Mutating a minibinder against a Eubacterium sensory transduction regulator

Target sequence: MSILAEALSLQLDKKEIKHSVHGDDKEGVIMMQQLPETKITTTVLFLTEDKTNSVSVRFYNFYKVEEQDKTGNLFFLLNKMNQRYRWGKIVLDGDDIMISMDAIVTPFNIADICVQLTIYGAQIADETYTALEKLKYRL

Starting binder sequence: GKLTVAFKNKKGKHKVIQLDKKTTKKQLKKIMKEKGMTKKNQKKLLKEFEKFKKSKKEQNVSIFI

Structure prediction before any mutation:
């Protein structure tokens, strides 16, 4: 098991946050998170890498783009939104919108950093969902 | 309930999909092909999906295969 993933999982257990540890090297921590504004339940994946003292926090499964909506207006909106956020980036990966944030961490600070990034990522996900819905329906 | 699956595809990229008990085997195979899932992970997911479908519990399950 990744040292970073073990440290994160132990602290999530202490906080009574439901999660599971997976991956070939037990480097993936997965949990579910309800977004505070849209109330969408999203998947949060924490990918640890001990060799680089790093974690990637990724939000999945909150927005799917239909093929007809993959337009210049969509890419322009995503570029403008990516200019707003210092800590994260919004990626169209195939049909799925994903949010990714990376940090350099230690076993002592990974839980606090991941909690902060989860809060920030949830805010980005809410705002992204709302903006994409407005674009789709011309609000 | 939902079955959420995280995996590394053939290109080494991490992907996440969601399935439910209404997902057919045909739909699942289409998703695995579209997402570039390795044959090793396809076998693992088929086993986990059958376990999920047989469960009488209404719960969300998350796995990283």
């Amino acid at each position: 098991m990744s040292i970073l993933a073990e440290a994160l999982s132990l602290q999530l257990d202490k906080k009574e946050i439901k999660h599971s540890v997976h991956g070939d090297d037990k480097e993936g921590v997965i949990m579910m998170q309800q977004l505070p504004e849209t109330k969408i339940t999203t998947t949060v994946l924490f990918l640890t890498e001990d060799k680089t003292n790093s974690v990637s926090v990724r939000f999945y499964n909150f927005y799917k783009v239909e093929e007809q909506d993959k337009t210049g207006n969509l890419f322009f909106l995503l570029n403008k939104m990516n200019q707003r956020y210092r800590w994260g980036k919004i990626v169209l990966d195939g049909d799925d919108i994903m949010i990714s944030m990376d940090a350099i961490v230690t076993p002592f600070n990974i839980a606090d950093i991941c909690v902060q990034l989860t809060i920030y990522g949830a805010q980005i996900a809410d705002e992204t969902y709302t903006a994409l819905e407005k674009l789709k329906y011309r609000l | 309930g939902k079955l959420t699956v995280a995996f590394k595809n053939k290109k080494g990229k991490h992907k996440v999909i969601q399935l439910d008990k209404k997902t057919t085997k045909k739909q699942l195979k289409k998703i695995m092909k579209e997402k570039g899932m390795t044959k090793k992970n396809q076998k693992k997911l088929l086993k986990e999906f059958e376990k999920f479908k047989k469960s009488k519990k209404e719960q969300n399950v998350s796995i990283f295969i």

The site on the target, a sensory transduction regulator from Eubacterium, is a group of strands and neighbouring loops. The 65-residue binder meets it mainly through three strands, which cover target Ile30, Thr43, Leu45, Leu47 and Tyr60, while binder Lys15, Lys35 and Lys44 form salt bridges with target Asp93, Asp96 and Asp24, respectively. All structures and outcomes here are computed predictions, untested by experiment. Each round mutates the current lead, initially the starting binder, and is judged against it.

Round 1 makes p.Thr4Ala in the binder's first strand, where threonine rests against target Thr43. The mutant is a far better predicted binder and becomes the current lead. Ala4 touches target Met32 as well as Thr43, and binder Val16 and Gln18 gain hydrogen bonds to target Asn61 and Thr41, although binder Phe64 leaves target Gly23. The smaller side chain probably lets the strands settle closer to the target.

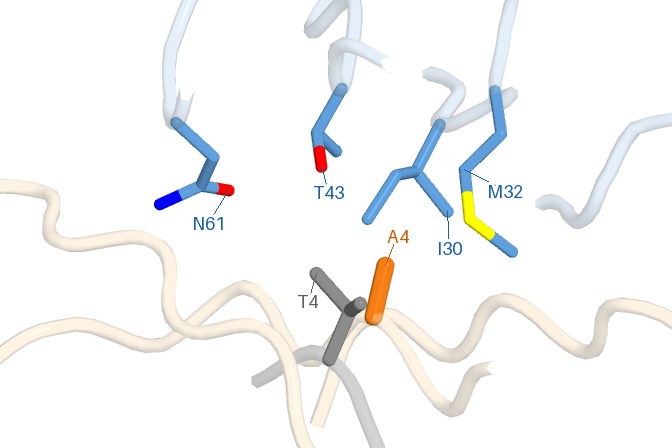
Binder p.Thr4Ala near target Met32 and Thr43, with the old side chain gray, the new one orange and target residues blue. The close-ups each come from a single predicted structure, whose polar contacts are dashed; the discussion ignores those that don't recur across predictions.

Round 2 tests p.His14Phe in the second strand, where histidine hydrogen-bonds to target Glu27 and contacts Leu47. Predicted binding is essentially unchanged, and the mutation is not kept. Phenylalanine lies against both residues, so nonpolar contact may offset the lost hydrogen bond.

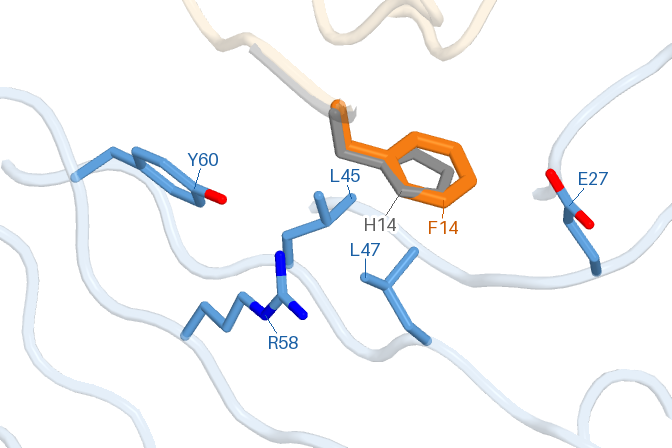
Binder p.His14Phe with target Glu27 and Leu47.

Round 3 combines p.Val16Ala/p.Ser62Ala/p.Phe64Lys. Second-strand Val16 touches target Thr43 and Tyr60. In the third strand, Ser62 hydrogen-bonds to target Ser20 and Ile30, and Phe64 covers target His22, Gly28, Val29, Ile30, Leu45 and Leu47. The result is a comparable predicted binder, so the lead stands. Ala16 keeps valine's contacts, Ala62 retains the backbone bond to Ser20, and Lys64 reaches only His22, Gly28 and Leu45. Binder His14 gains a backbone bond to target Tyr60, so gains and losses may cancel.

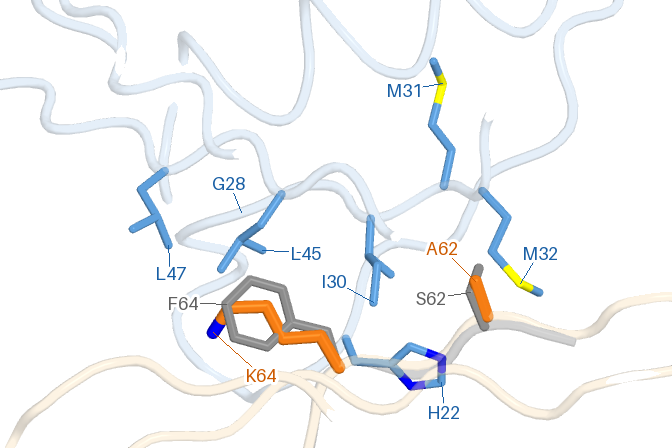
Binder p.Ser62Ala and p.Phe64Lys with target His22, Ile30, Met31 and Leu45.

Round 4 introduces p.Ala4Glu/p.Ala6Arg/p.Val61Ile. The first-strand alanines face target Met32, Thr43 and Leu45, while third-strand Val61 grazes Met32. This design is a much poorer predicted binder, with no reliable placement on the target. Long, charged side chains plausibly fit badly where alanines meet a largely nonpolar surface, though no single mutation can be blamed.

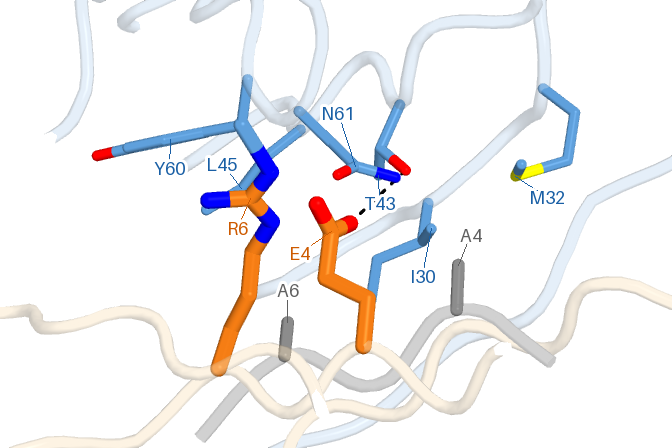
Binder p.Ala4Glu and p.Ala6Arg with target Met32, Thr43 and Leu45.

Round 5 applies p.Val16Asn/p.Ile17Ser/p.Phe64Gln, replacing the valine against target Thr43 and Tyr60, an isoleucine that skims target Asn61, and the ring over target Ile30 and Leu45. A far poorer predicted binder results, and its position on the target is uncertain. Making all three residues polar may remove too much hydrophobic surface at once.

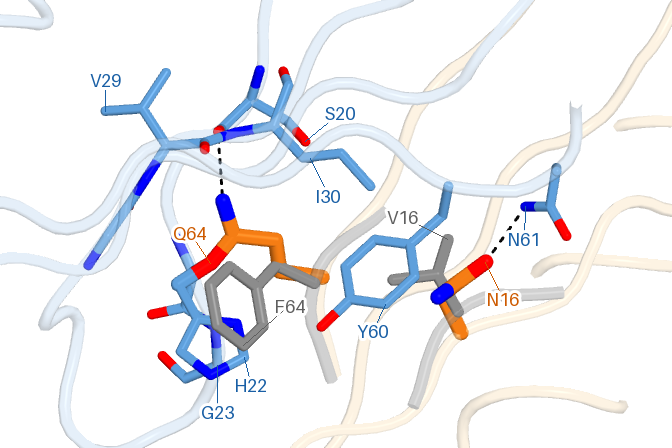
Binder p.Val16Asn and p.Phe64Gln with target His22, Ile30, Tyr60 and Asn61.

In round 6, p.Ala6Asp/p.Ile63Ser/p.Ile65Leu alters the alanine on target Leu45, a third-strand isoleucine brushing target Ile30, and the terminal residue, whose backbone bonds to target His22. The variant is a much poorer predicted binder. Ser63 takes over the bond to His22, and binder Asn60 loses target Lys18 and Met32, suggesting a shifted strand. Asp6 sits against Ile30 and Leu45, a probably costly setting for a carboxylate.

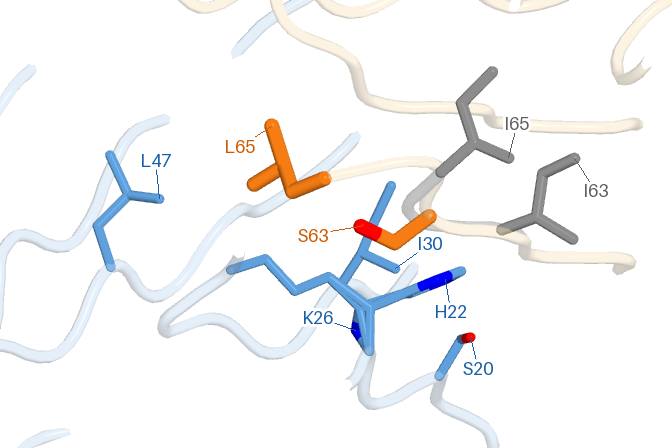
Binder p.Ile63Ser and p.Ile65Leu with target His22, Ile30 and Leu47.

Round 7 makes p.Lys8Ala/p.Gln18Arg/p.Lys35Phe. First-strand Lys8 and helical Lys35 pair with target Glu27 and Asp96, while second-strand Gln18 hydrogen-bonds to target Thr41 and Thr43. This too is a far poorer predicted binder. Both salt bridges vanish, and Arg18 bonds to the backbone of target Thr41 and Asn61 but no longer to Thr43. Binder Ala4 also loses target Met32. The missing charge pairs may contribute, but their effect is not isolated.

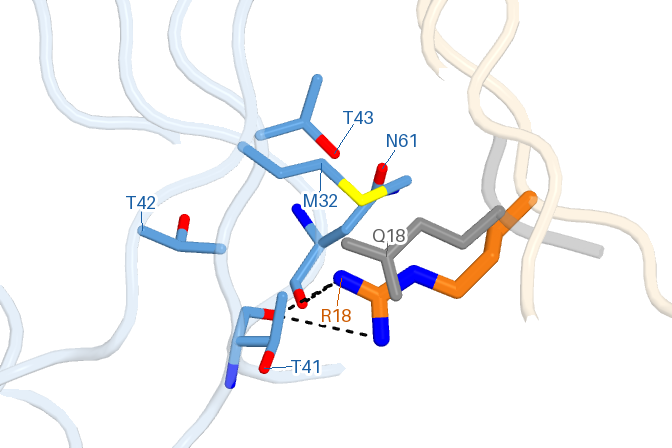
Binder p.Gln18Arg with target Thr41, Thr43 and Asn61.

Round 8 tests p.Val16Ile alone, at the position facing target Thr43 and Tyr60. The mutant is a far poorer predicted binder and cannot be placed with confidence. Isoleucine is just one carbon larger than valine, which suggests that there is almost no spare room here.

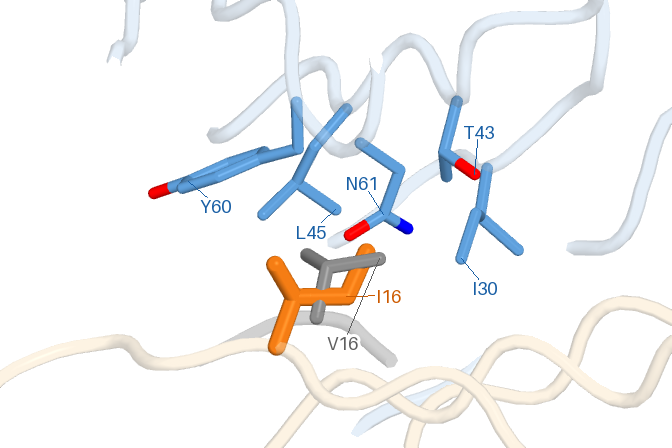
Binder p.Val16Ile with target Thr43, Tyr60 and Asn61.

Round 9 makes p.Gln59Glu in a binder loop, where glutamine only just reaches target Lys18. The mutant is neither a better nor a poorer predicted binder, and the lead stays. Glu59 forms a salt bridge with Lys18, but competition from water at this edge may leave little net benefit.

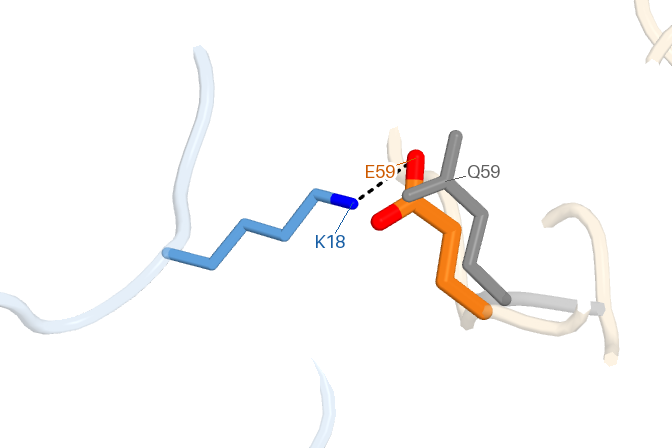
Binder p.Gln59Glu with target Lys18.

Round 10 joins p.His14Phe/p.Leu28Phe/p.Ile65Leu. His14 contacts target Glu27 and Leu47, helical Leu28 has no lasting target contact, and Ile65 bonds to target His22. The combination is a poorer predicted binder. Phe14 touches only Leu47, Phe28 stays off the target, and Leu65 keeps the backbone bond. Since p.His14Phe alone was neutral, the other mutations or their combination may be responsible, though the contacts do not show how.

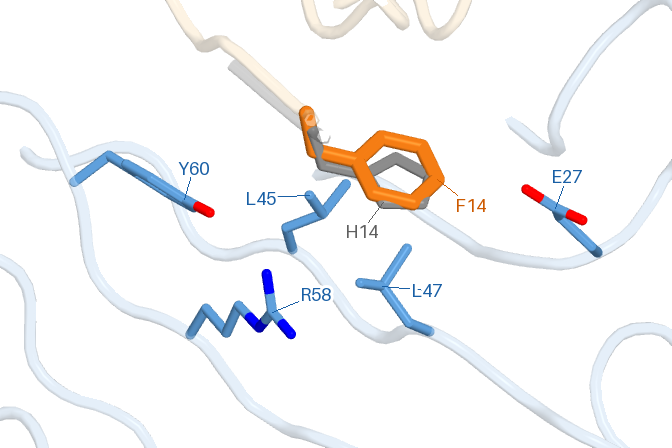
Binder p.His14Phe with target Glu27, Leu45 and Leu47.

Round 11 examines p.Lys13Arg, at a second-strand lysine that lightly touches target Asp93. It yields an equivalent predicted binder and is not adopted. Arg13 forms a salt bridge with Asp93, perhaps adding little because binder Lys15 already pairs with that aspartate.

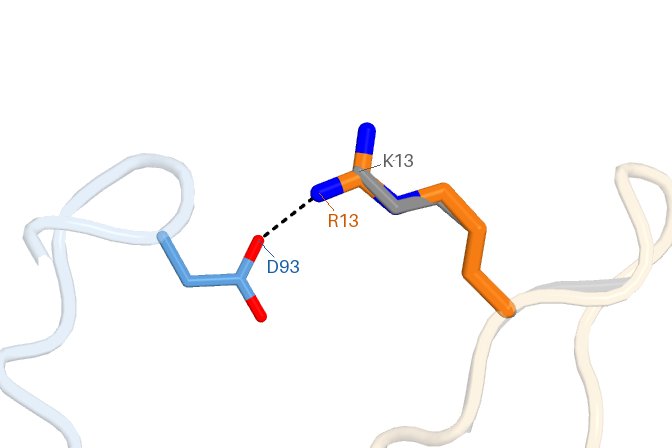
Binder p.Lys13Arg with target Asp93.

Round 12 brings in p.Lys8Leu/p.Gln18Met/p.Phe64Ile, replacing the partner of target Glu27, the glutamine bonded to target Thr41 and Thr43, and the ring spanning target His22 to Leu47. Predicted binding holds level, as does the lead. Leu8 meets target Lys26, Met18 lies against target Thr41 and Asn61, and Ile64 keeps most of the ring's contacts, missing Leu47. Nonpolar contact may compensate, and none of the three original side chains appears indispensable.

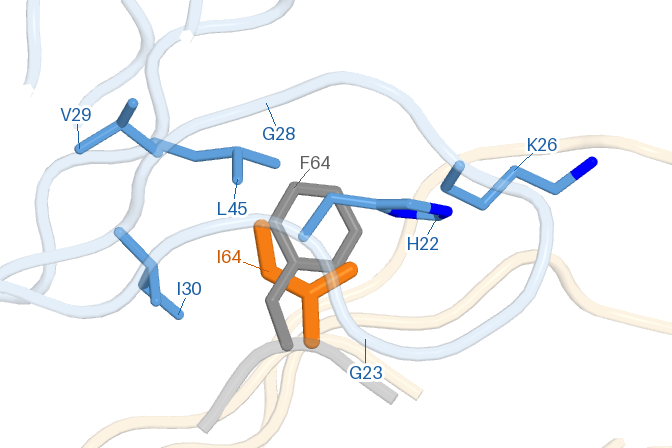
Binder p.Phe64Ile with target His22, Gly28, Val29, Ile30 and Leu45.

Round 13 makes p.Lys15Glu/p.Ile17Val/p.Asn60Ala. Second-strand Lys15 pairs with target Asp93, Ile17 skims target Asn61, and loop residue Asn60 contacts target Lys18 and Met32. The design is a poorer predicted binder. Glu15 puts a negative charge beside Asp93, a likely source of repulsion. Val17 changes little, but Ala60 loses the backbone bond to Lys18 and binder Ile65 its bond to target His22, so the cost may be shared.

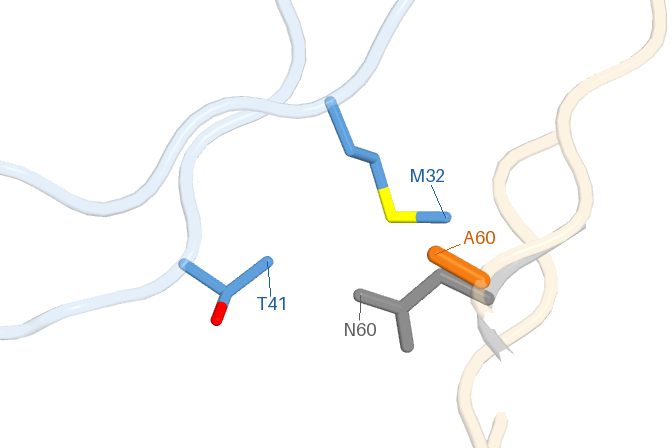
Binder p.Asn60Ala with target Met32 and Thr41.

Round 14 combines p.Lys2Leu/p.Val16Ala/p.Ile63Val. First-strand Lys2 rests on target Thr41, Val16 on target Thr43 and Tyr60, and Ile63 brushes target Ile30. This variant is a better predicted binder and becomes the current lead. Each new residue keeps its predecessor's contacts, and binder His14 gains a backbone bond to target Tyr60, as in round 3, which also contained Ala16. Alanine may let the second strand approach more closely, and leucine may suit the methyl group of Thr41, but the credit cannot be divided.

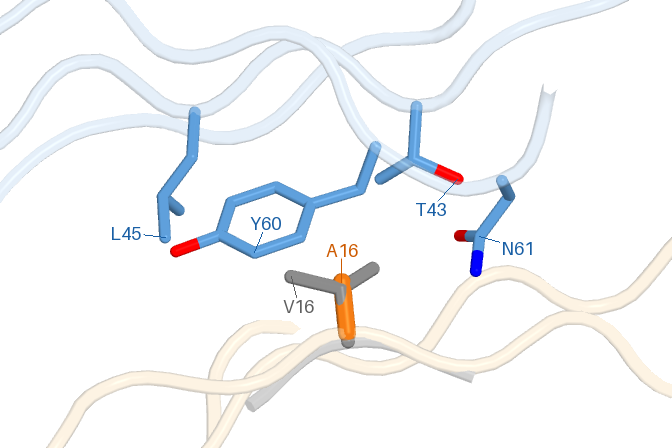
Binder p.Val16Ala with target Thr43, Tyr60 and Asn61.

Round 15 repeats p.Gln59Glu on the new lead, where glutamine still grazes target Lys18. The outcome is a similar predicted binder, and the mutation is dropped. The salt bridge with Lys18 forms again, apparently worth little in either background.

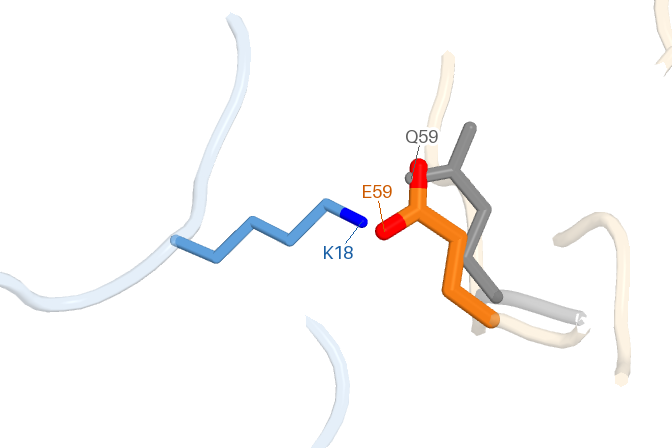
Binder p.Gln59Glu beside target Lys18.

Round 16 applies p.Ala16Val/p.Gln59Leu/p.Phe64Leu, changing the alanine against target Thr43 and Tyr60, the glutamine near target Lys18, and the ring over target Ile30, Leu45 and Leu47. The product is a far poorer predicted binder, with no dependable bound arrangement. Earlier leads accommodated Val16, and round 12 tolerated an aliphatic residue at position 64, so the cause is unclear and may lie in the combination.

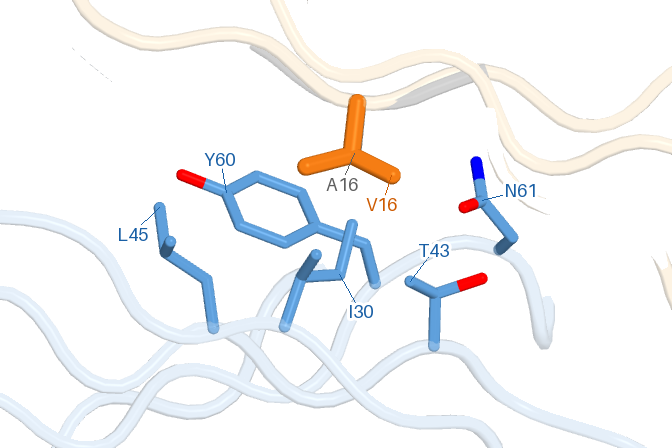
Binder p.Ala16Val with target Thr43, Leu45, Tyr60 and Asn61.

The best design overall is that of round 14, carrying p.Lys2Leu/p.Thr4Ala/p.Val16Ala/p.Ile63Val. It is a far better predicted binder than the starting sequence, and its interface is modelled with confidence.

Final binder sequence: GLLAVAFKNKKGKHKAIQLDKKTTKKQLKKIMKEKGMTKKNQKKLLKEFEKFKKSKKEQNVSVFI

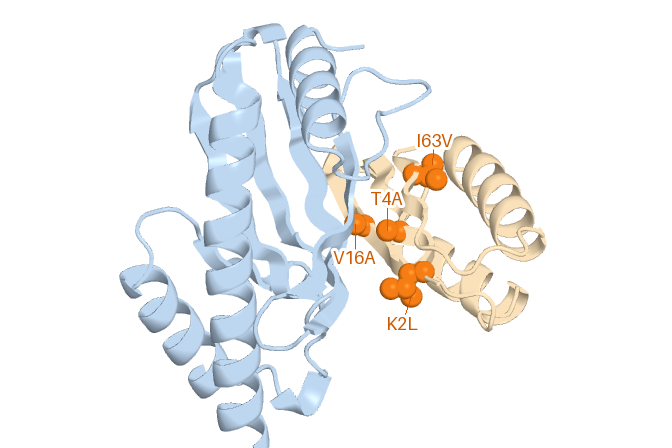
The final complex, with the target pale blue, the binder pale orange and side chains that differ from the start as orange spheres.

Against this target, the predictions favor small nonpolar side chains where the binder's strands lie over target Met32, Thr43, Leu45 and Tyr60, with alanine at binder positions 4, 6 and 16. The evidence is clearest for alanine over threonine at 4 and against isoleucine at 16. At binder position 64, phenylalanine gives the broadest coverage of the patch around target His22, Ile30, Leu45 and Leu47, although isoleucine and lysine are tolerated in combination with other mutations.

Around this core, the favored design hydrogen-bonds through its backbone to target Lys18, Ser20, His22, Tyr60 and Asn61, sets Leu2 and Gln18 by target Thr41, and keeps Lys15, Lys35 and Lys44 opposite the target's aspartates. Extra peripheral salt bridges bring no predicted gain. The changes to avoid are added bulk at position 16 and, on the weaker evidence of combined mutations, charges at 4 or 6, making 16, 17 and 64 polar together, removing Lys8 and Lys35 together, and placing an acidic residue beside target Asp93.